# Reading a minibinder interface, swap by swap

The starting design is a 74-residue helical minibinder against a putative 5'(3')-deoxyribonucleotidase. All structures and outcomes here are computational predictions, and none comes from an assay.

Target sequence: MKKSIAVDMDGVLADVETHFLNWYNEKNAAHLQRRDIKGKTEAEAFPKPGIVREYASTKGFFSSVPLMPNAVEGLKILNEHFDVFIVSAAMEFPQSLVEKRDWLEMHFPFIHWQQIVFCGSKRVISTDFMIDDHPKNLNPFKGTGLLFEAFHNVDIPHNNRVKSWQEILQYFKLSSS

Starting binder: MTREERKQAKLAELRRLQPEAVAESRRSGNNRPLWRVIGRMSESIPVIGGDELKALLRAAYDLEKQLKQERKAQ

Backbone model:
Amino acid sequence: MKKSIAVDMDGVLADVETHFLNWYNEKNAAHLQRRDIKGKTEAEAFPKPGIVREYASTKGFFSSVPLMPNAVEGLKILNEHFDVFIVSAAMEFPQSLVEKRDWLEMHFPFIHWQQIVFCGSKRVISTDFMIDDHPKNLNPFKGTGLLFEAFHNVDIPHNNRVKSWQEILQYFKLSSS
Amino acid sequence: MTREERKQAKLAELRRLQPEAVAESRRSGNNRPLWRVIGRMSESIPVIGGDELKALLRAAYDLEKQLKQERKAQ
């Protein structure tokens, strides 16, 4: 029987860090770089207040987010060896629900709809593993958590930090050399 | 280069990469080369937009299905 794994959307499949930077720079004629947001919380990362919440509440933001590097190959391999569930706390931004569902269908059509979980809190998720970029979701998780590195968590210690999909596959001994 | 010109250049690039990835997938016996190009398509959504991307991804995933079927027939 395959073990189950919860895979976060934002910051794991969806490159929201790049998307926030691109939107900010275009809308403000700015040149903010990744090093400028590194180590800051989402609330404090941008020079103007409320940027993350503003863009996450804006129609078109989630439908246009680019993929994390190697996410298609990585998720394909993971889906062959685990019972994979995509888990997103999407209820925080209700207008994003259809955009996120359609985004998953476009980029990952091999993920069946029964494998998609939109929720408010991840505390009810009882999979064997969880990959997430927010410690608040991993800290109460009873299974094995992997912290996917993101700008806001670089200074937060965690036993199972991964920096890429290649490192996820390495952790599970699924890498191709 | 205008926005439309950048879009068309990226589309042309991705369309060239696809048959190369199919050939490599046939030589290697697995679809990982094609999955990598699919990922590059998906990373390009800010440049090419969702409508054009949907068509590219559908074609690429159809090729993936075809390659799997070819391997089963062997």

The binder sits on its second and third helices. Helix 2 runs along the target helix bearing Val72, Glu73 and Lys76 and reaches the loop at Pro66 and Leu67. Helix 3 covers target Met106, His107, Pro109 and Phe110. Each variant makes swaps in the binder and is compared with the current lead, initially this design.

## 1. Positions 43, 46, 53 and 64

What do Glu43Thr, Pro46Val, Leu53Val and Glu64Phe do together?

Prediction: The variant is strongly disfavored by the calculation. In the lead, binder residues 43, 46 and 53 rest against target Leu67, Pro66 and Met106, respectively, while Glu64 forms a salt bridge with target Lys76. The variant has no reliable pose. Shorter side chains at 43 and 53 may fall short of their partners, and phenylalanine cannot supply the bridge.

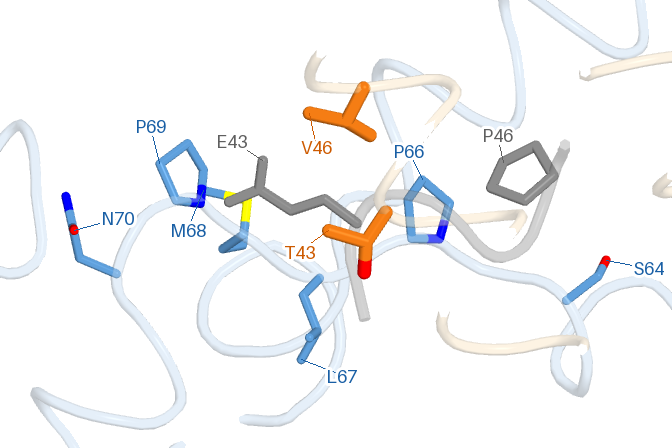
Glu43Thr and Pro46Val near target Pro66 and Leu67, with old side chains gray, new ones orange and target residues blue. Only one of the repeated predictions is pictured each time, with dashes for its possible hydrogen bonds; the text counts only contacts that most of the models share.

## 2. Positions 35 and 54

How does Trp35Arg fare with Lys54Val?

Prediction: The predicted effect is strongly negative. Binder Trp35 lies against target Glu73 and Lys76, and Lys54 against target Met106. No convincing placement emerges after the swaps. Arginine would replace a broad ring with a positive charge near target Lys76, and valine lacks lysine's reach, so either could be responsible.

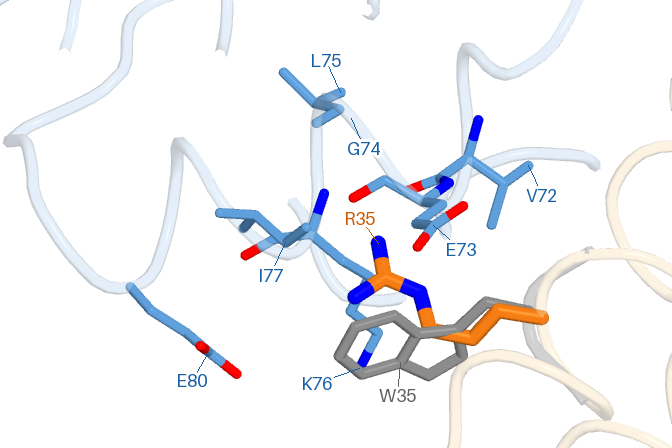
Trp35Arg, overlaid on the earlier pose, near target Glu73 and Lys76.

## 3. Positions 36 and 54

What follows from Arg36Tyr and Lys54Gly?

Prediction: The pair is computed to be highly unfavorable, and the binder's position becomes uncertain. Tyrosine cannot reproduce the salt bridge from binder Arg36 to target Glu73. Glycine removes the side chain touching target Met106 and also tends to destabilize helices.

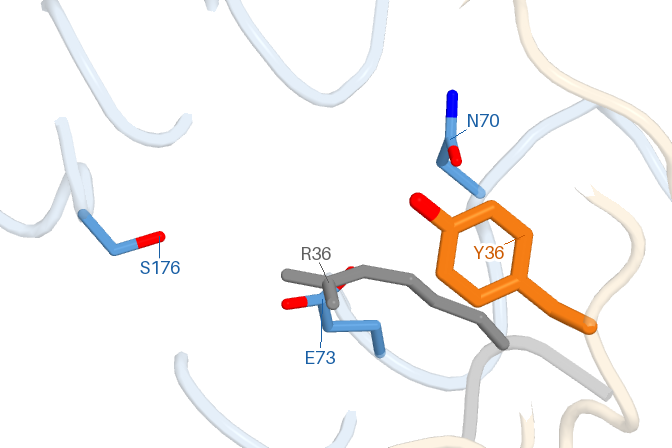
Arg36Tyr, overlaid on the earlier pose, near target Glu73.

## 4. Positions 36 and 38

What happens with Arg36Gln and Ile38Asn?

Prediction: The calculation heavily disfavors them and settles on no clear pose. Glutamine removes the positive charge facing target Glu73, while asparagine puts a polar amide where binder Ile38 meets target Val72. Losing both an electrostatic and a hydrophobic match plausibly explains the result.

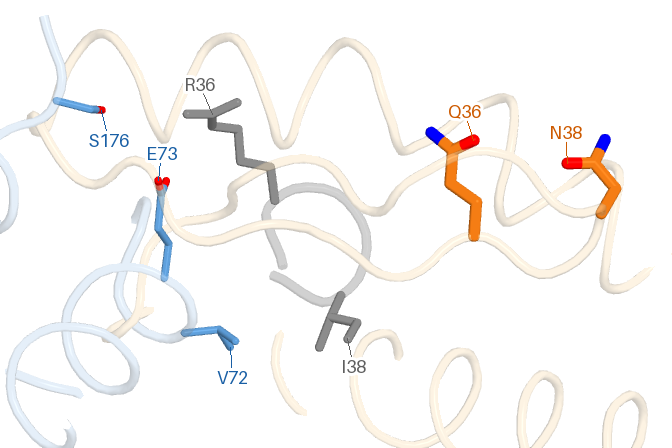
Arg36Gln and Ile38Asn, overlaid on the earlier pose, near target Val72 and Glu73.

## 5. Positions 32, 36, 46 and 61

How do Arg32Asn, Arg36His, Pro46Gln and Tyr61Leu compare with the current lead?

Prediction: Their predicted effect is negative by a wide margin, with no dependable pose. Both binder arginines touching target Glu73 are replaced, as is the proline against target Pro66. Leucine also lacks the hydroxyl and ring with which binder Tyr61 hydrogen-bonds to the target His107 backbone and covers Pro109 and Phe110. No single swap can be blamed.

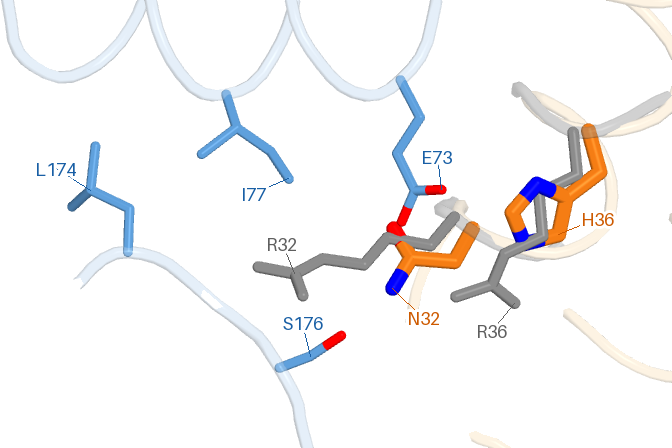
Arg36His and Arg32Asn, overlaid on the earlier pose, near target Glu73 and Ile77.

## 6. Positions 36 and 46

What comes of pairing Arg36Lys with Pro46Gln?

Prediction: This variant is strongly favored by the calculation and becomes the current lead. Binder Lys36 still touches target Glu73, though without the salt bridge. Gln46 trades proline's contact with target Pro66 for packing on Ser64 and a hydrogen bond to the Ser63 backbone.

The pose shifts as well. Binder Trp35 moves from target Glu73 toward Ile77 and Glu80, and binder Arg32 hydrogen-bonds to the target Leu174 backbone. Binder Ile38 and Ser42 loosen from target Val72 and Leu67. The benefit may come from this reseating, but neither swap is isolated, and Pro46Gln also appears in variant 5.

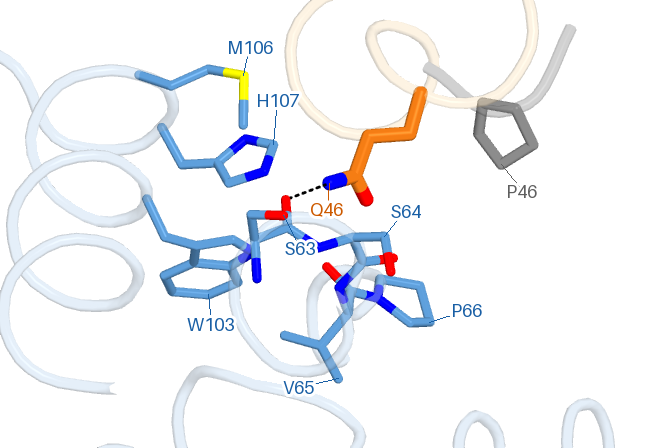
Pro46Gln near target Ser63, Ser64 and Pro66, with the earlier binder overlaid on the variant's pose.

## 7. Positions 19, 28, 31 and 55

What is the effect of Pro19Glu, Ser28Thr, Asn31Met and Ala55Pro?

Prediction: The set is computed to be favorable, and all four carry forward into the current lead. None touches the target consistently, before or after. Elsewhere, binder Leu53 gains contact with target Met106, while Gln46 loses its contacts with target Ser63 and Ser64. These changes do not explain the gain, which may reflect altered helix geometry.

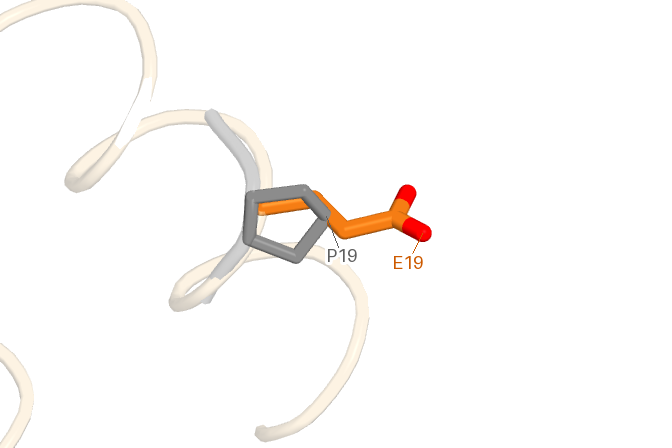
Pro19Glu, with no target residue close enough to draw.

## 8. Positions 36, 42, 43 and 64

How does the binder respond to Lys36Val, Ser42Ala, Glu43Asp and Glu64Leu?

Prediction: The calculation finds this highly unfavorable and cannot place the binder with confidence. Valine and leucine remove the charges facing target Glu73 and Lys76. Aspartate may be too short to copy binder Glu43, which touches target Leu67 and hydrogen-bonds to the Asn70 backbone. Alanine strips the hydroxyl from binder Ser42, which only grazes the target in this lead.

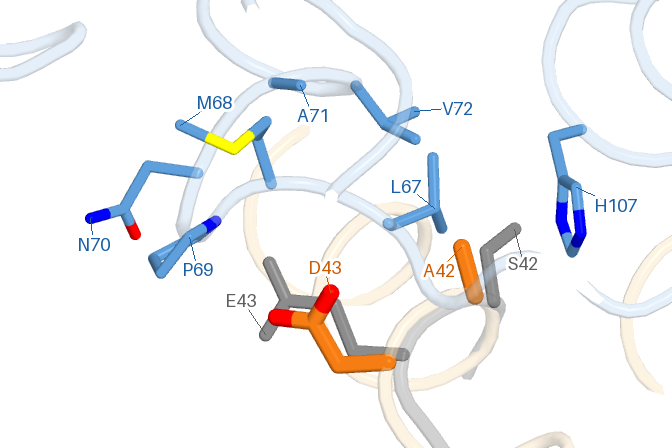
Glu43Asp and Ser42Ala, overlaid on the earlier pose, near target Leu67, Asn70 and His107.

## 9. Positions 42, 57, 61 and 68

What do Ser42Thr, Leu57Ile, Tyr61Gln and Lys68Ala bring?

Prediction: A large negative effect is predicted, and the pose is unresolved. Glutamine removes the binder ring covering target Pro109 and Phe110. Threonine and isoleucine add branching near the backbone at two lightly touching positions. Alanine would relieve possible repulsion between binder Lys68 and target Lys76, but any such benefit is outweighed.

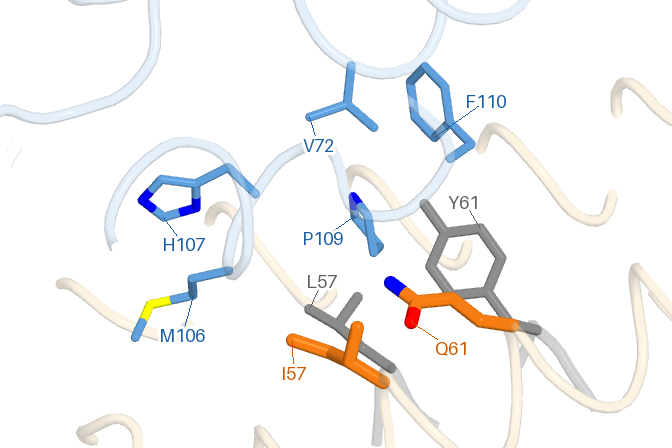
Tyr61Gln and Leu57Ile near target Met106, Pro109 and Phe110.

## 10. Positions 38 and 45

Where do Ile38Glu and Ile45Leu leave the design?

Prediction: They are sharply disfavored by the calculation. Binder Glu38 exchanges a faint contact with target Val72 for a salt bridge to Lys76. Leu45 keeps isoleucine's contact with target His107 and adds Met106, and binder Lys68 no longer sits near target Lys76. These apparent gains do not account for the outcome. One possibility is that a polar group beside target Val72 is costly, which would also fit variant 4.

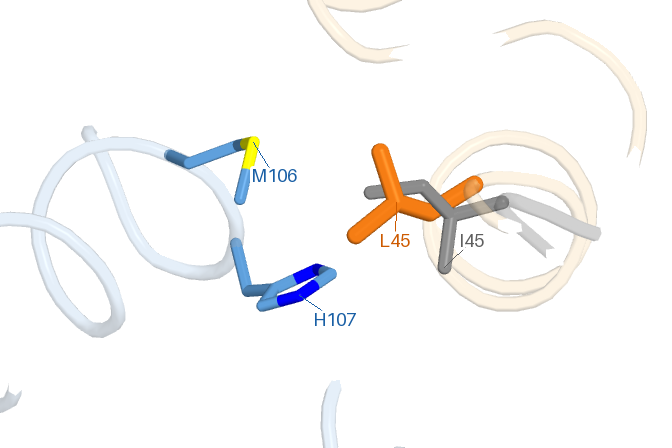
Ile45Leu near target Met106 and His107.

## 11. Positions 25 and 50

What changes with Ser25Phe and Gly50Ile?

Prediction: The predicted effect is positive, making this the current lead. Binder Ile50 packs against target Met106, where glycine makes no steady contact, while position 25 stays out of the interface. Binder Arg32 gives up its hydrogen bond to target Leu174 and forms a salt bridge with Glu73. Binder Trp35 returns from target Ile77 and Glu80 to Glu73. Extra hydrophobic cover on the methionine is a plausible contributor, though Phe25 could act indirectly.

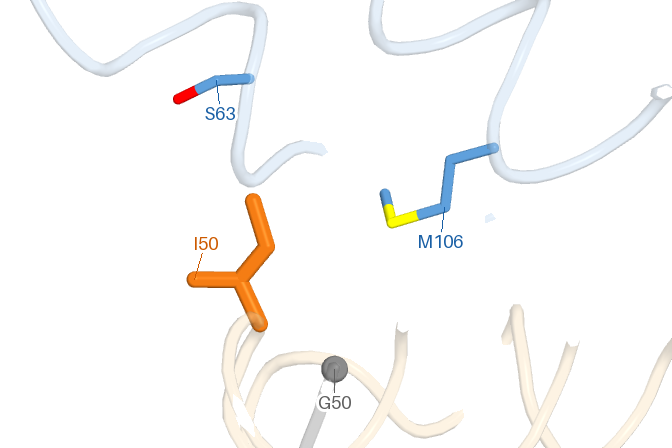
Gly50Ile near target Ser63 and Met106.

## 12. Positions 45, 50, 54 and 64

How do Ile45Val, Ile50Thr, Lys54Glu and Glu64Lys work out?

Prediction: The combination is computed to be very unfavorable, leaving no trustworthy pose. Valine trims the side chain resting on target Ser64 and Pro66. Threonine and glutamate offer less hydrocarbon to target Met106. Lysine at binder position 64 would turn the salt bridge with target Lys76 into a likely repulsion.

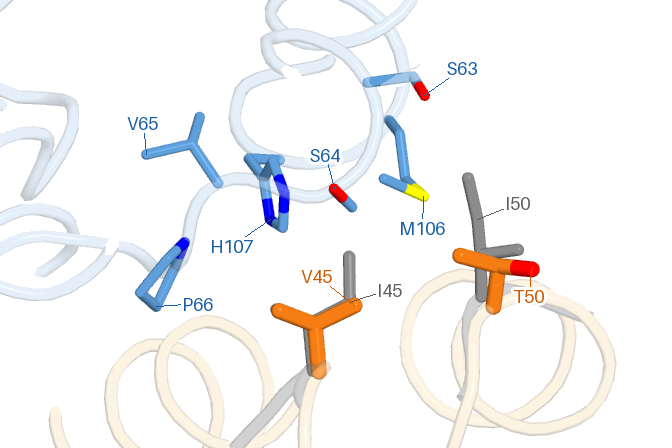
Ile45Val and Ile50Thr, overlaid on the earlier pose, near target Ser64, Pro66 and Met106.

## 13. Positions 36, 43, 54 and 61

What results from Lys36Glu, Glu43Asn, Lys54Arg and Tyr61Phe?

Prediction: The calculation strongly disfavors this variant. Binder Glu36 puts a negative charge beside target Glu73. Asn43 hydrogen-bonds to the target Leu67 backbone but loses glutamate's packing and its bond to Asn70. Arg54 still touches target Met106. Phe61 keeps contact with target Pro109 and Phe110 and also packs on Val72 and His107, but forfeits tyrosine's hydrogen bond to the His107 backbone. Binder Ser42 loses its backbone bond to target Leu67. Repulsion and lost hydrogen bonds probably share the cost.

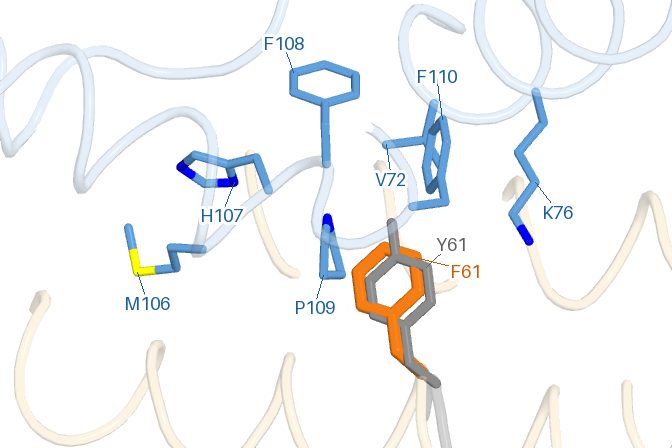
Tyr61Phe near target Val72, His107, Pro109 and Phe110.

## 14. Positions 39 and 54

What is expected from Gly39Val and Lys54Ala?

Prediction: The predicted effect is steeply negative, with no well-defined placement. Binder Gly39 skims target Leu67 and Val72, so valine may crowd a close approach. Alanine shortens the side chain that reaches target Met106.

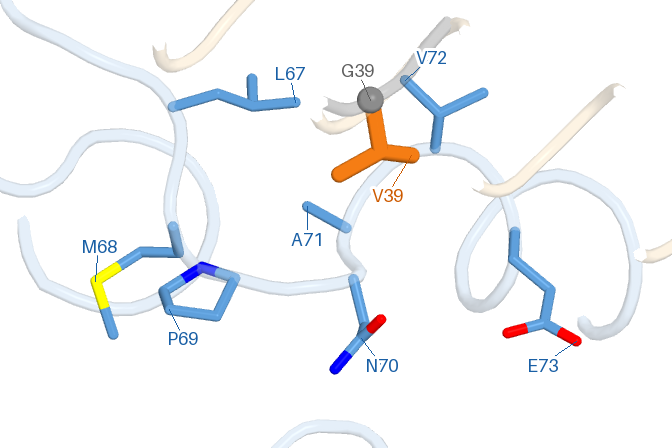
Gly39Val, overlaid on the earlier pose, near target Leu67 and Val72.

## 15. Positions 42 and 68

How does Ser42Pro combine with Lys68Ala?

Prediction: This pair is computed to be strongly unfavorable, and its docking is uncertain. Binder Ser42 hydrogen-bonds to target His107 and, backbone to backbone, to Leu67. Proline lacks the hydroxyl and may distort helix 2. Removing the binder's positive charge near target Lys76 does not rescue the variant.

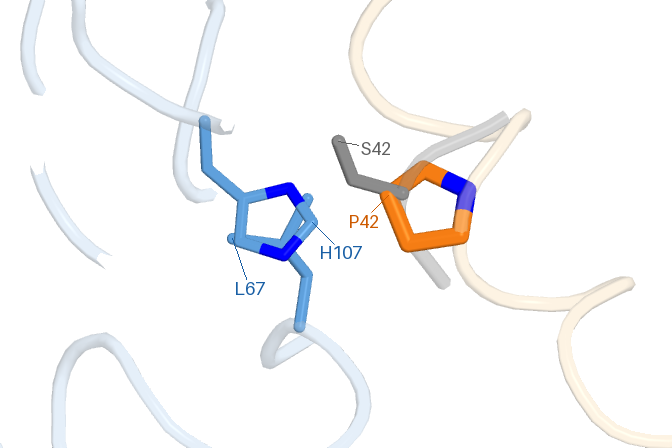
Ser42Pro near target Leu67 and His107.

## What this target wants

The best design is variant 11, which has a confidently predicted interface and is strongly favored over the start. It carries Pro19Glu, Ser25Phe, Ser28Thr, Asn31Met, Arg36Lys, Pro46Gln, Gly50Ile and Ala55Pro.

Final binder: MTREERKQAKLAELRRLQEEAVAEFRRTGNMRPLWKVIGRMSESIQVIGIDELKPLLRAAYDLEKQLKQERKAQ

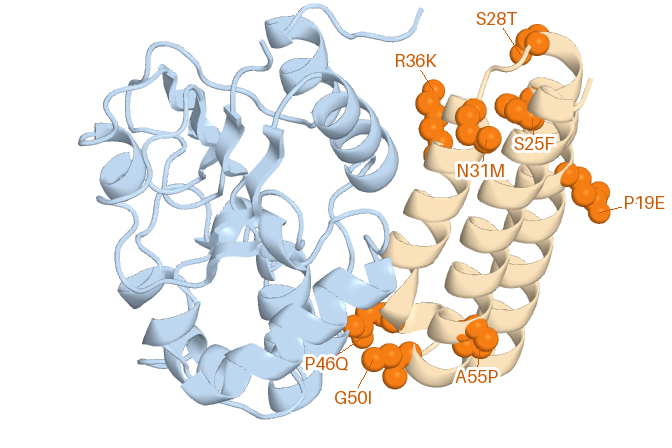
The final complex, with the target pale blue, the binder pale orange and side chains that differ from the start as orange spheres.

Because every variant combines swaps, preferences at single positions remain inferences. On helix 2, the predictions favor positive Arg32 and Lys36 facing target Glu73, with the broad Trp35 ring alongside. They favor hydrophobic Ile38 against target Val72 and Ile45 against Pro66. Small Gly39 and Ser42 suit the close approach to target Leu67, and Glu43 has the reach to bond to the target Asn70 backbone.

On helix 3, they favor hydrocarbon around target Met106, supplied by binder Ile50, Leu57 and the long stem of Lys54. Binder Tyr61 provides both a ring for target Pro109 and Phe110 and a hydroxyl for the His107 backbone, while negative Glu64 complements target Lys76.

The predictions argue against losing or reversing the charges at binder positions 36 and 64, making 38 polar, enlarging 39, putting proline at 42, shortening 54 or replacing Tyr61.